# Reading a minibinder's interface with a cysteine hydrolase

The starting design is a helical minibinder of 63 residues that lies against a helix and nearby loops of its target, a cysteine hydrolase. Every structure and binding outcome here is computed, not measured.

Target sequence: MSNPAALLLVDVQVGLDELDYYGGHRNNPDAEANMAKLLSYWRTREFPIIHVKHNSTNPDSPLAPGKPGNSIKSVVQPEAGEPVIEKNVNSAFIGTDLADRLQAMDINKLVIAGLTTEHCISSTVRMAANLGFKVVVVSDATAAFAKTNGNQLYDAQLVHDIELANLSGEFAEVKITEDLLR

Starting binder: GRKRYNGEITDELFDEFMRRIRAASAAYMNGEIDEDELEAHEDMVLEEYGYTWEEVVEFKARR

Predicted complex (target, then binder):
Amino acid sequence: MSNPAALLLVDVQVGLDELDYYGGHRNNPDAEANMAKLLSYWRTREFPIIHVKHNSTNPDSPLAPGKPGNSIKSVVQPEAGEPVIEKNVNSAFIGTDLADRLQAMDINKLVIAGLTTEHCISSTVRMAANLGFKVVVVSDATAAFAKTNGNQLYDAQLVHDIELANLSGEFAEVKITEDLLR
Amino acid sequence: GRKRYNGEITDELFDEFMRRIRAASAAYMNGEIDEDELEAHEDMVLEEYGYTWEEVVEFKARR
């Protein structure tokens, strides 16, 4: 028998809507609605929920402390009893008490959703797997931004699909929201 | 069996449903039942009320 999977909602913050800052186009316009569905399902069953909030150390970032973009989006507003862990790097495990909290709760499975697929989701998923957690990443409850490398432009959906392919099997099982709502 | 009033889930019926689901979750978290037993109980309560998880999730999110 194992304890229920914890839902980890990573960096679902108002500032991620600043497209000029994050490279323009984002995929998965319904990702936040799917995060809210997962949150409602976890709350209904009273399974563990942890929110992660990014506090950028770059004062120009929309996610810097004190900026209006630093706030968690209202659609996934934390409730009393749902911890909010603050980080300033990509992995939710670095510089935080997340691993200690999960150990104390006897949690060994995580369902991870939030922003962005290619950065904080990727880093957090990879580290969770390396720490021995069983991980599900929810592909329609995360989103990526377009990237440029040299003269190559990679659209957001391609960035998203490739990163999930990199995570799949090695670090996590990839599911959609519907798969989790039994 | 469906528990609705005028075709709609009401706050009162939903609160009753939630108490049933949360009792099963508590039993699971306390080690009194396993995951298969939890899911069987949840399925029984959903059938008794005539609800789907999608409906429950949407109703919960709107409150």

The binder's first helix runs along target residues T44 to F47 and reaches P4. Its second helix faces the target's R45, F47 and R182, and its third lies along the target helix from K37 to R45. Each variant is compared with the template, the best design so far.

## 1. M29W/E42W

Problem: Binder M29 rests on target P4, and binder E42 forms salt bridges with target R45 and R182. What happens when both become tryptophan?

Solution: Predicted binding is sharply reduced, with no reliable pose. Lost charge pairing or added bulk could be responsible.

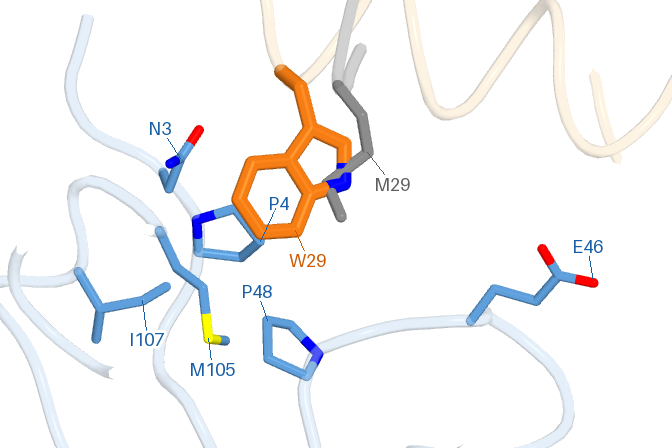
M29W near target N3, P4 and E46, with the old side chain gray, the new one orange and target residues blue. Here and below, any dashes link polar atoms that lie close in one sampled model; the description keeps to bonds found in a majority of the models.

## 2. W53H

Problem: Binder W53 lies against target Y41, T44 and R45. How does histidine compare?

Solution: This variant is far less likely to bind, by the model, and has no dependable placement. The smaller, more polar ring probably covers this patch poorly.

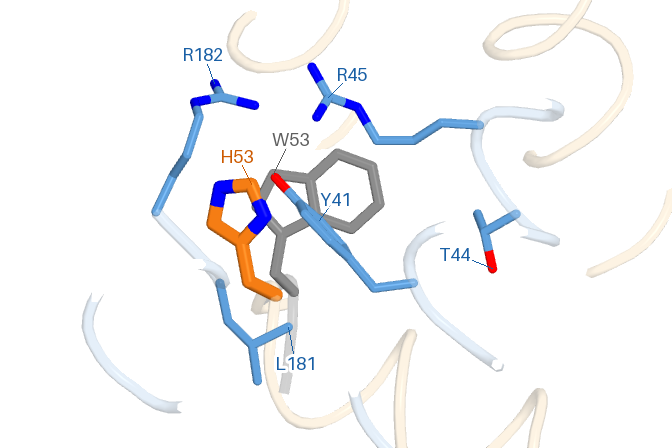
W53H, overlaid on the template's pose, with target Y41, T44 and R45.

## 3. E42Q/W53F

Problem: Binder E42 pairs with target R45 and R182, while W53 covers target Y41, T44 and R45. What do a neutral amide and a phenyl ring do in their places?

Solution: Predicted binding falls steeply, and the pose is uncertain. The missing charge and the smaller ring may both contribute.

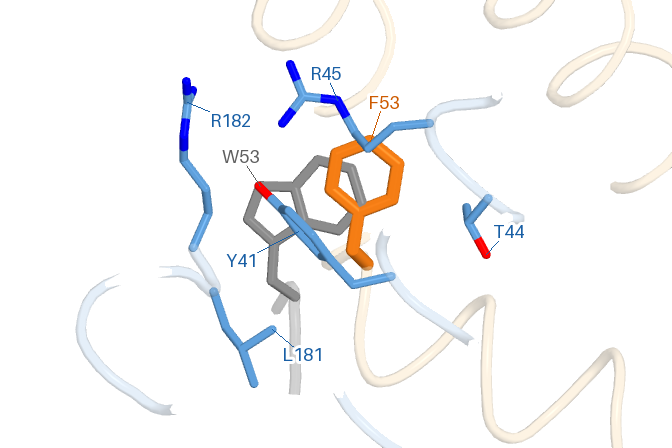
W53F beside target Y41, T44 and R45.

## 4. E35S

Problem: Binder E35 only grazes target K109. What does serine change?

Solution: The model finds binding much less likely and cannot settle on a pose. So faint a contact does not explain the loss.

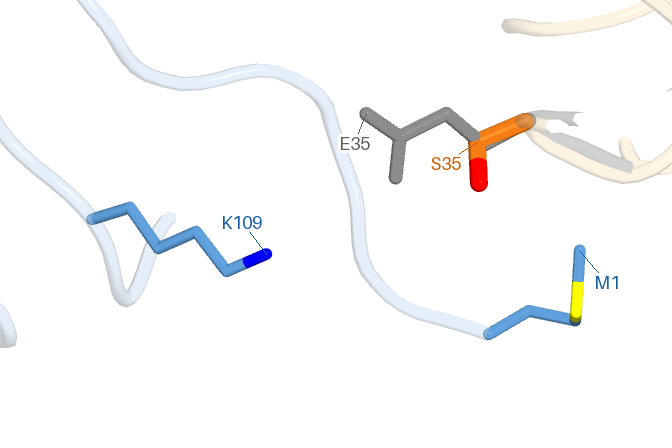
E35S, overlaid on the template's pose, with target M1 and K109.

## 5. M18L/E39Q

Problem: Binder M18 touches target T44, and binder E39 leans on target R182. How do leucine and glutamine fare?

Solution: Predicted binding is improved, and this becomes the template. L18 still meets target T44, while Q39 only brushes target R182, which loses its salt bridge to binder D43. Binder I21 now touches target R45, and binder R22 hydrogen-bonds to the backbone of target R43 and T44. The first helix may be better seated, though neither mutation can be credited alone.

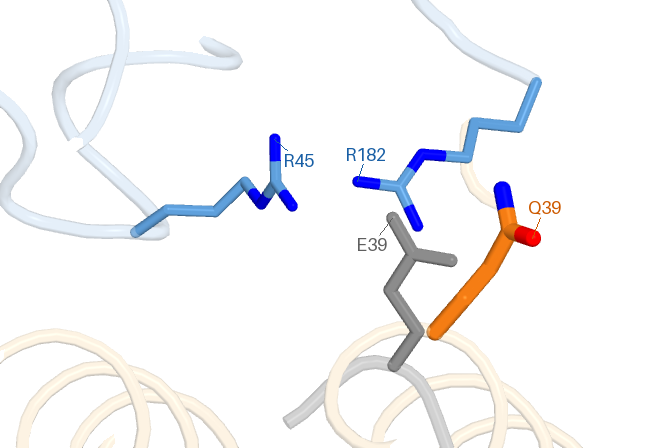
E39Q beside target R45 and R182.

## 6. L18M/Q39V

Problem: Binder L18 contacts target T44, and Q39 skims target R182. What if methionine returns and valine replaces the glutamine?

Solution: Predicted binding is greatly reduced, with no convincing pose. Valine's branched side chain suits helices poorly, which may matter, but its effect is not separated from the reversal at 18.

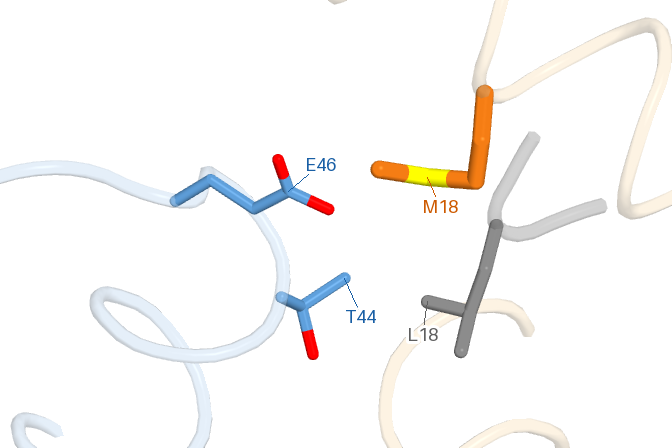
L18M near target T44 and E46.

## 7. E42I/K60R

Problem: Binder E42 pairs with target R45, and binder K60 lies against target R43. What follows from isoleucine and arginine?

Solution: Binding is far less likely, by the model, and the placement is unresolved. Since K60R keeps its charge, the lost salt bridge at 42 is the likelier cause.

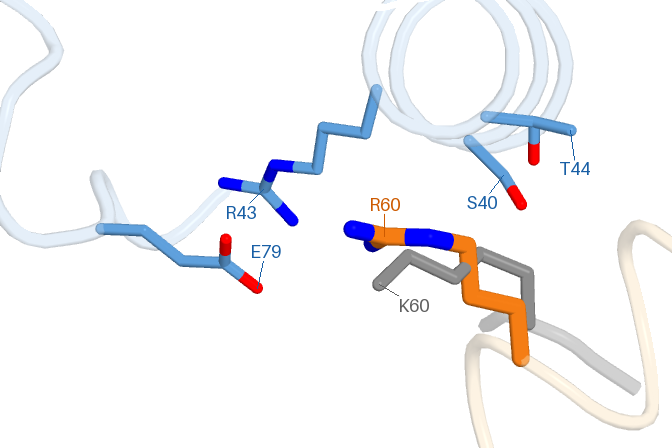
K60R with target S40, R43, T44 and E79.

## 8. Y28H

Problem: Binder Y28 covers target S2, P4 and F47. How does histidine fit there?

Solution: Predicted binding drops heavily, leaving no trustworthy pose. The target's proline and phenylalanine probably favor tyrosine's larger, more hydrophobic ring.

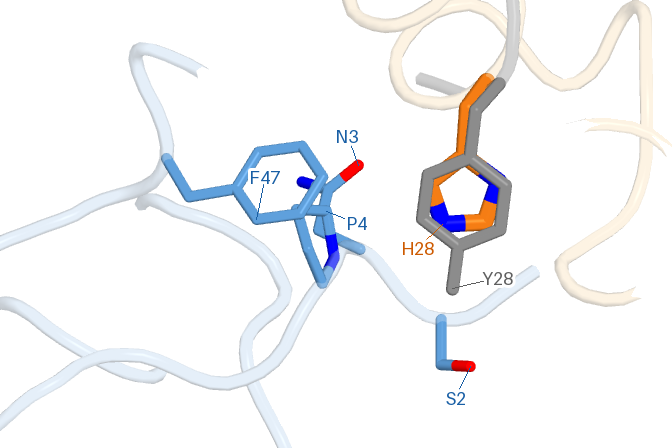
Y28H with target S2, N3, P4 and F47.

## 9. L38K/W53M

Problem: Binder L38 touches target F47, and W53 spans target Y41, T44 and R45. What do lysine and methionine do?

Solution: The variant is much less likely to bind, by the model, which gives no firm pose. A charge beside a hydrophobic residue and the loss of a broad ring are both plausible costs.

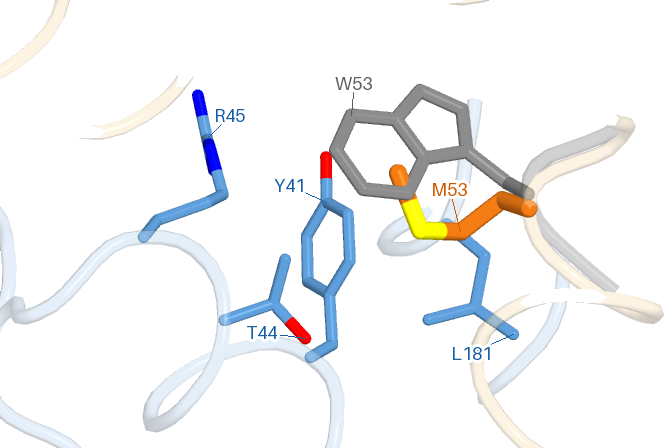
W53M, overlaid on the template's pose, with target Y41, T44 and R45.

## 10. R22K

Problem: Binder R22 pairs with target E46 and hydrogen-bonds to the backbone of target R43 and T44. How does lysine compare?

Solution: Predicted binding is essentially unchanged, and the template stays. K22 keeps the packing and salt bridge with target E46 but not the backbone bonds. Binder I21 gains contact with target T44, while binder S25 loses target F47. The charge may matter more than those hydrogen bonds.

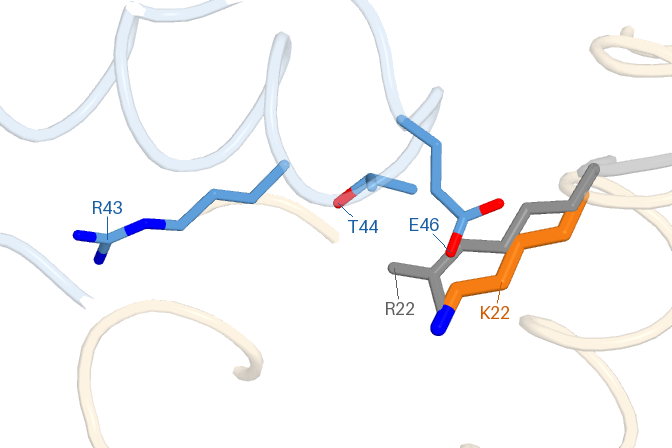
R22K with target R43, T44 and E46.

## 11. A24N

Problem: Binder A24, in the first helix, makes no consistent contact with the target. What does asparagine change?

Solution: Predicted binding is greatly improved, and A24N joins the template. N24 makes no consistent contact either, but binder W53 now reaches target L181 and R182, and binder V57 reaches L181. The effect appears indirect, and the contacts do not show how it arises.

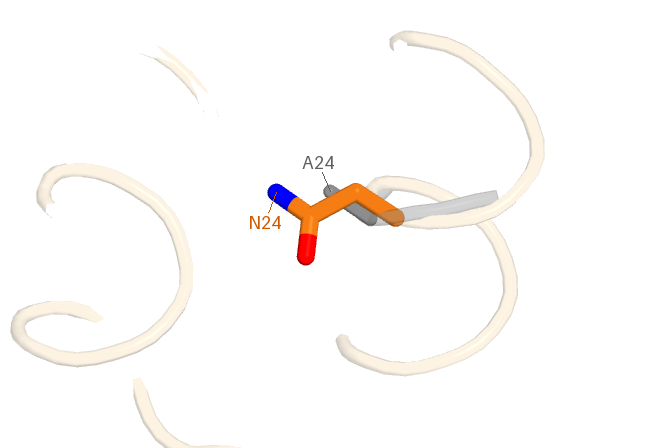
A24N, with no target residue close enough to draw.

## 12. L18R/E54D

Problem: Binder L18 sits on target T44, and binder E54 forms a salt bridge with target K37. What happens with arginine and aspartate?

Solution: Predicted binding is reduced. R18 keeps target T44, pairs with E46 and bonds to the R43 backbone, while binder R22 loses its backbone bonds. D54 loses target K37 and just grazes L181, and binder K60 gains a salt bridge with target E79. The shorter acid and competition between the binder's arginines may outweigh the new contacts.

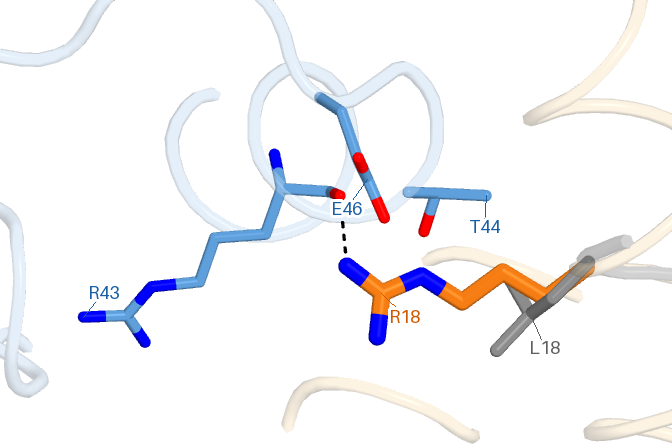
L18R with target R43, T44 and E46.

## 13. W53F

Problem: Binder W53 now touches target Y41, T44, R45, L181 and R182, and hydrogen-bonds to the R182 backbone. What does phenylalanine do on its own?

Solution: The model rates binding far less likely. F53 retains only target Y41, and binder V57 loses target L181, although binder D43 regains its salt bridge with target R182. Tryptophan's breadth, and perhaps its ring NH, seem to be what this site needs.

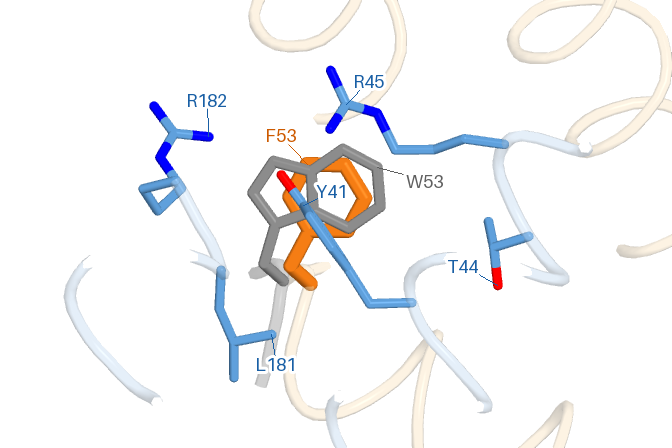
W53F with target Y41, T44, R45, L181 and R182.

## 14. R22P/E42K

Problem: Binder R22 pairs with target E46 and bonds to the nearby backbone, while E42 pairs with target R45. How do proline and lysine fare?

Solution: Predicted binding is severely reduced, and no clear pose emerges. Proline may distort the first helix, and lysine would face a like charge.

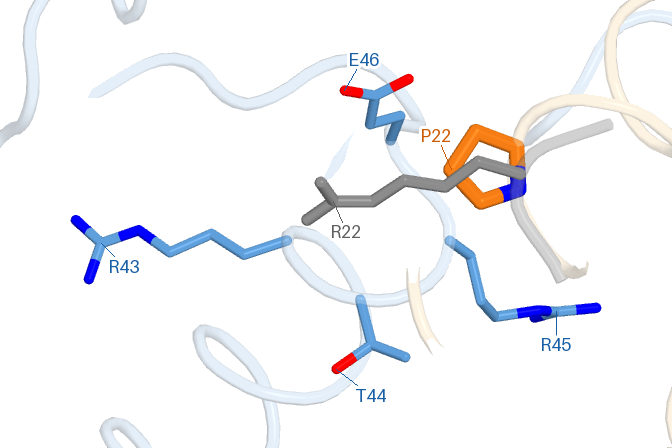
R22P, overlaid on the template's pose, with target R43 to E46.

## 15. R22V/E35M

Problem: Binder R22 engages target R43, T44 and E46, while E35 lightly touches target K109 and R182. What if both become hydrophobic?

Solution: Binding becomes far less likely, by the model, with the pose in doubt. Losing the charge at 22 is a plausible cause, but replacing E35 alone was also costly.

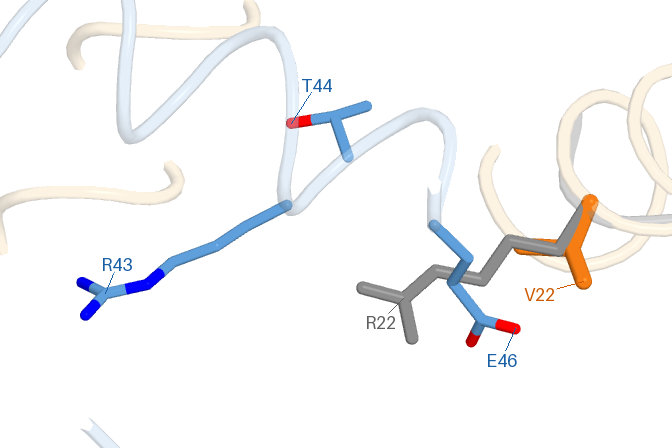
R22V with target R43, T44 and E46.

## 16. Q39Y/A61I

Problem: In this template, binder Q39 hydrogen-bonds to target R182, and binder A61 scarcely reaches target S40. What do larger side chains do?

Solution: Predicted binding is improved, and both mutations enter the template. Y39 lies against target R182, and I61 against target A36, K37 and S40. Binder E58 gains a salt bridge with target K37 and binder K60 meets target T44, while binder V57 loses target L181. Fuller packing probably helps, though each mutation's share is unknown.

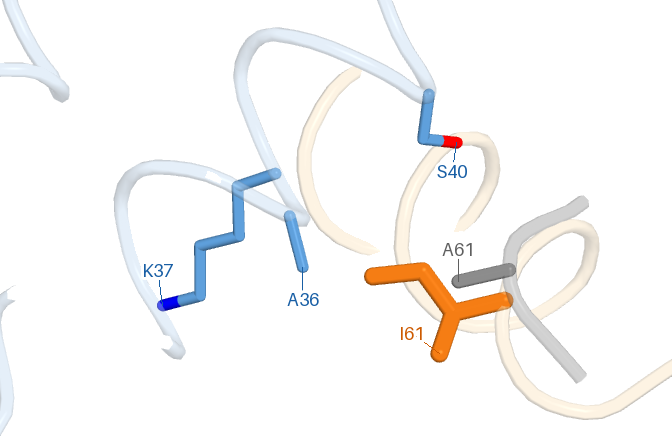
A61I with target A36, K37 and S40.

## 17. L18F/K60R

Problem: Binder L18 touches target T44, and binder K60 touches target R43 and T44. How do phenylalanine and arginine compare?

Solution: Predicted binding is about the same, so the template stays. F18 contacts target T44 and E46, R60 contacts target S40 and R43, and binder R22 loses its backbone bonds. Gains and losses may cancel.

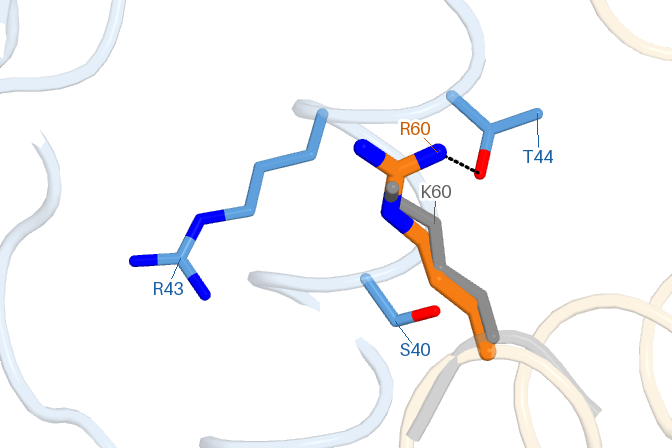
K60R with target S40, R43 and T44.

## What this target wants

The best design carries M18L/A24N/E39Y/A61I relative to the start. By the model, it is far more likely to bind than the starting design, and its interface is confidently predicted.

Final binder: GRKRYNGEITDELFDEFLRRIRANSAAYMNGEIDEDELYAHEDMVLEEYGYTWEEVVEFKIRR

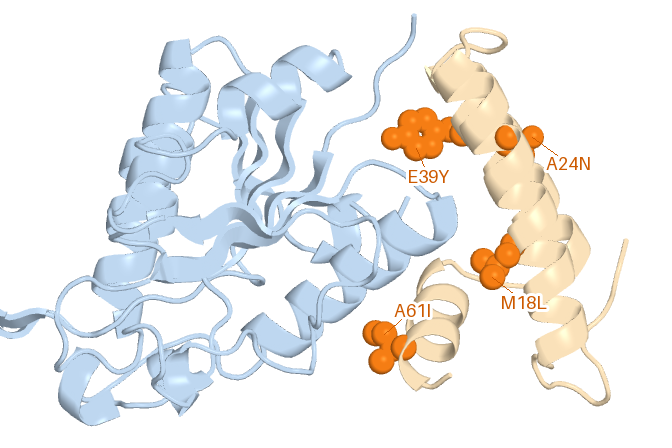
The final complex, with the target pale blue, the binder pale orange and side chains that differ from the start as orange spheres.

The predictions favor large aromatic residues at two binder positions: tryptophan at 53, against target Y41, T44, R45, L181 and R182, and tyrosine at 28, against target P4 and F47. They also favor complementary charges, with arginine or lysine at binder 22 facing target E46, and glutamates at binder 42 and 54 facing target R45 and K37. The case for keeping those charges, like that for binder L38 against target F47, rests on paired mutations.

Around this core, the favored binder has leucine at 18 on target T44, tyrosine at 39 on target R182 and isoleucine at 61 along the target helix. It also keeps N24 and E35, whose predicted importance their own contacts do not explain.

The predictions argue against smaller side chains at binder 28 or 53, removing the charge at 22, 35 or 42, and probably placing a charge next to target F47.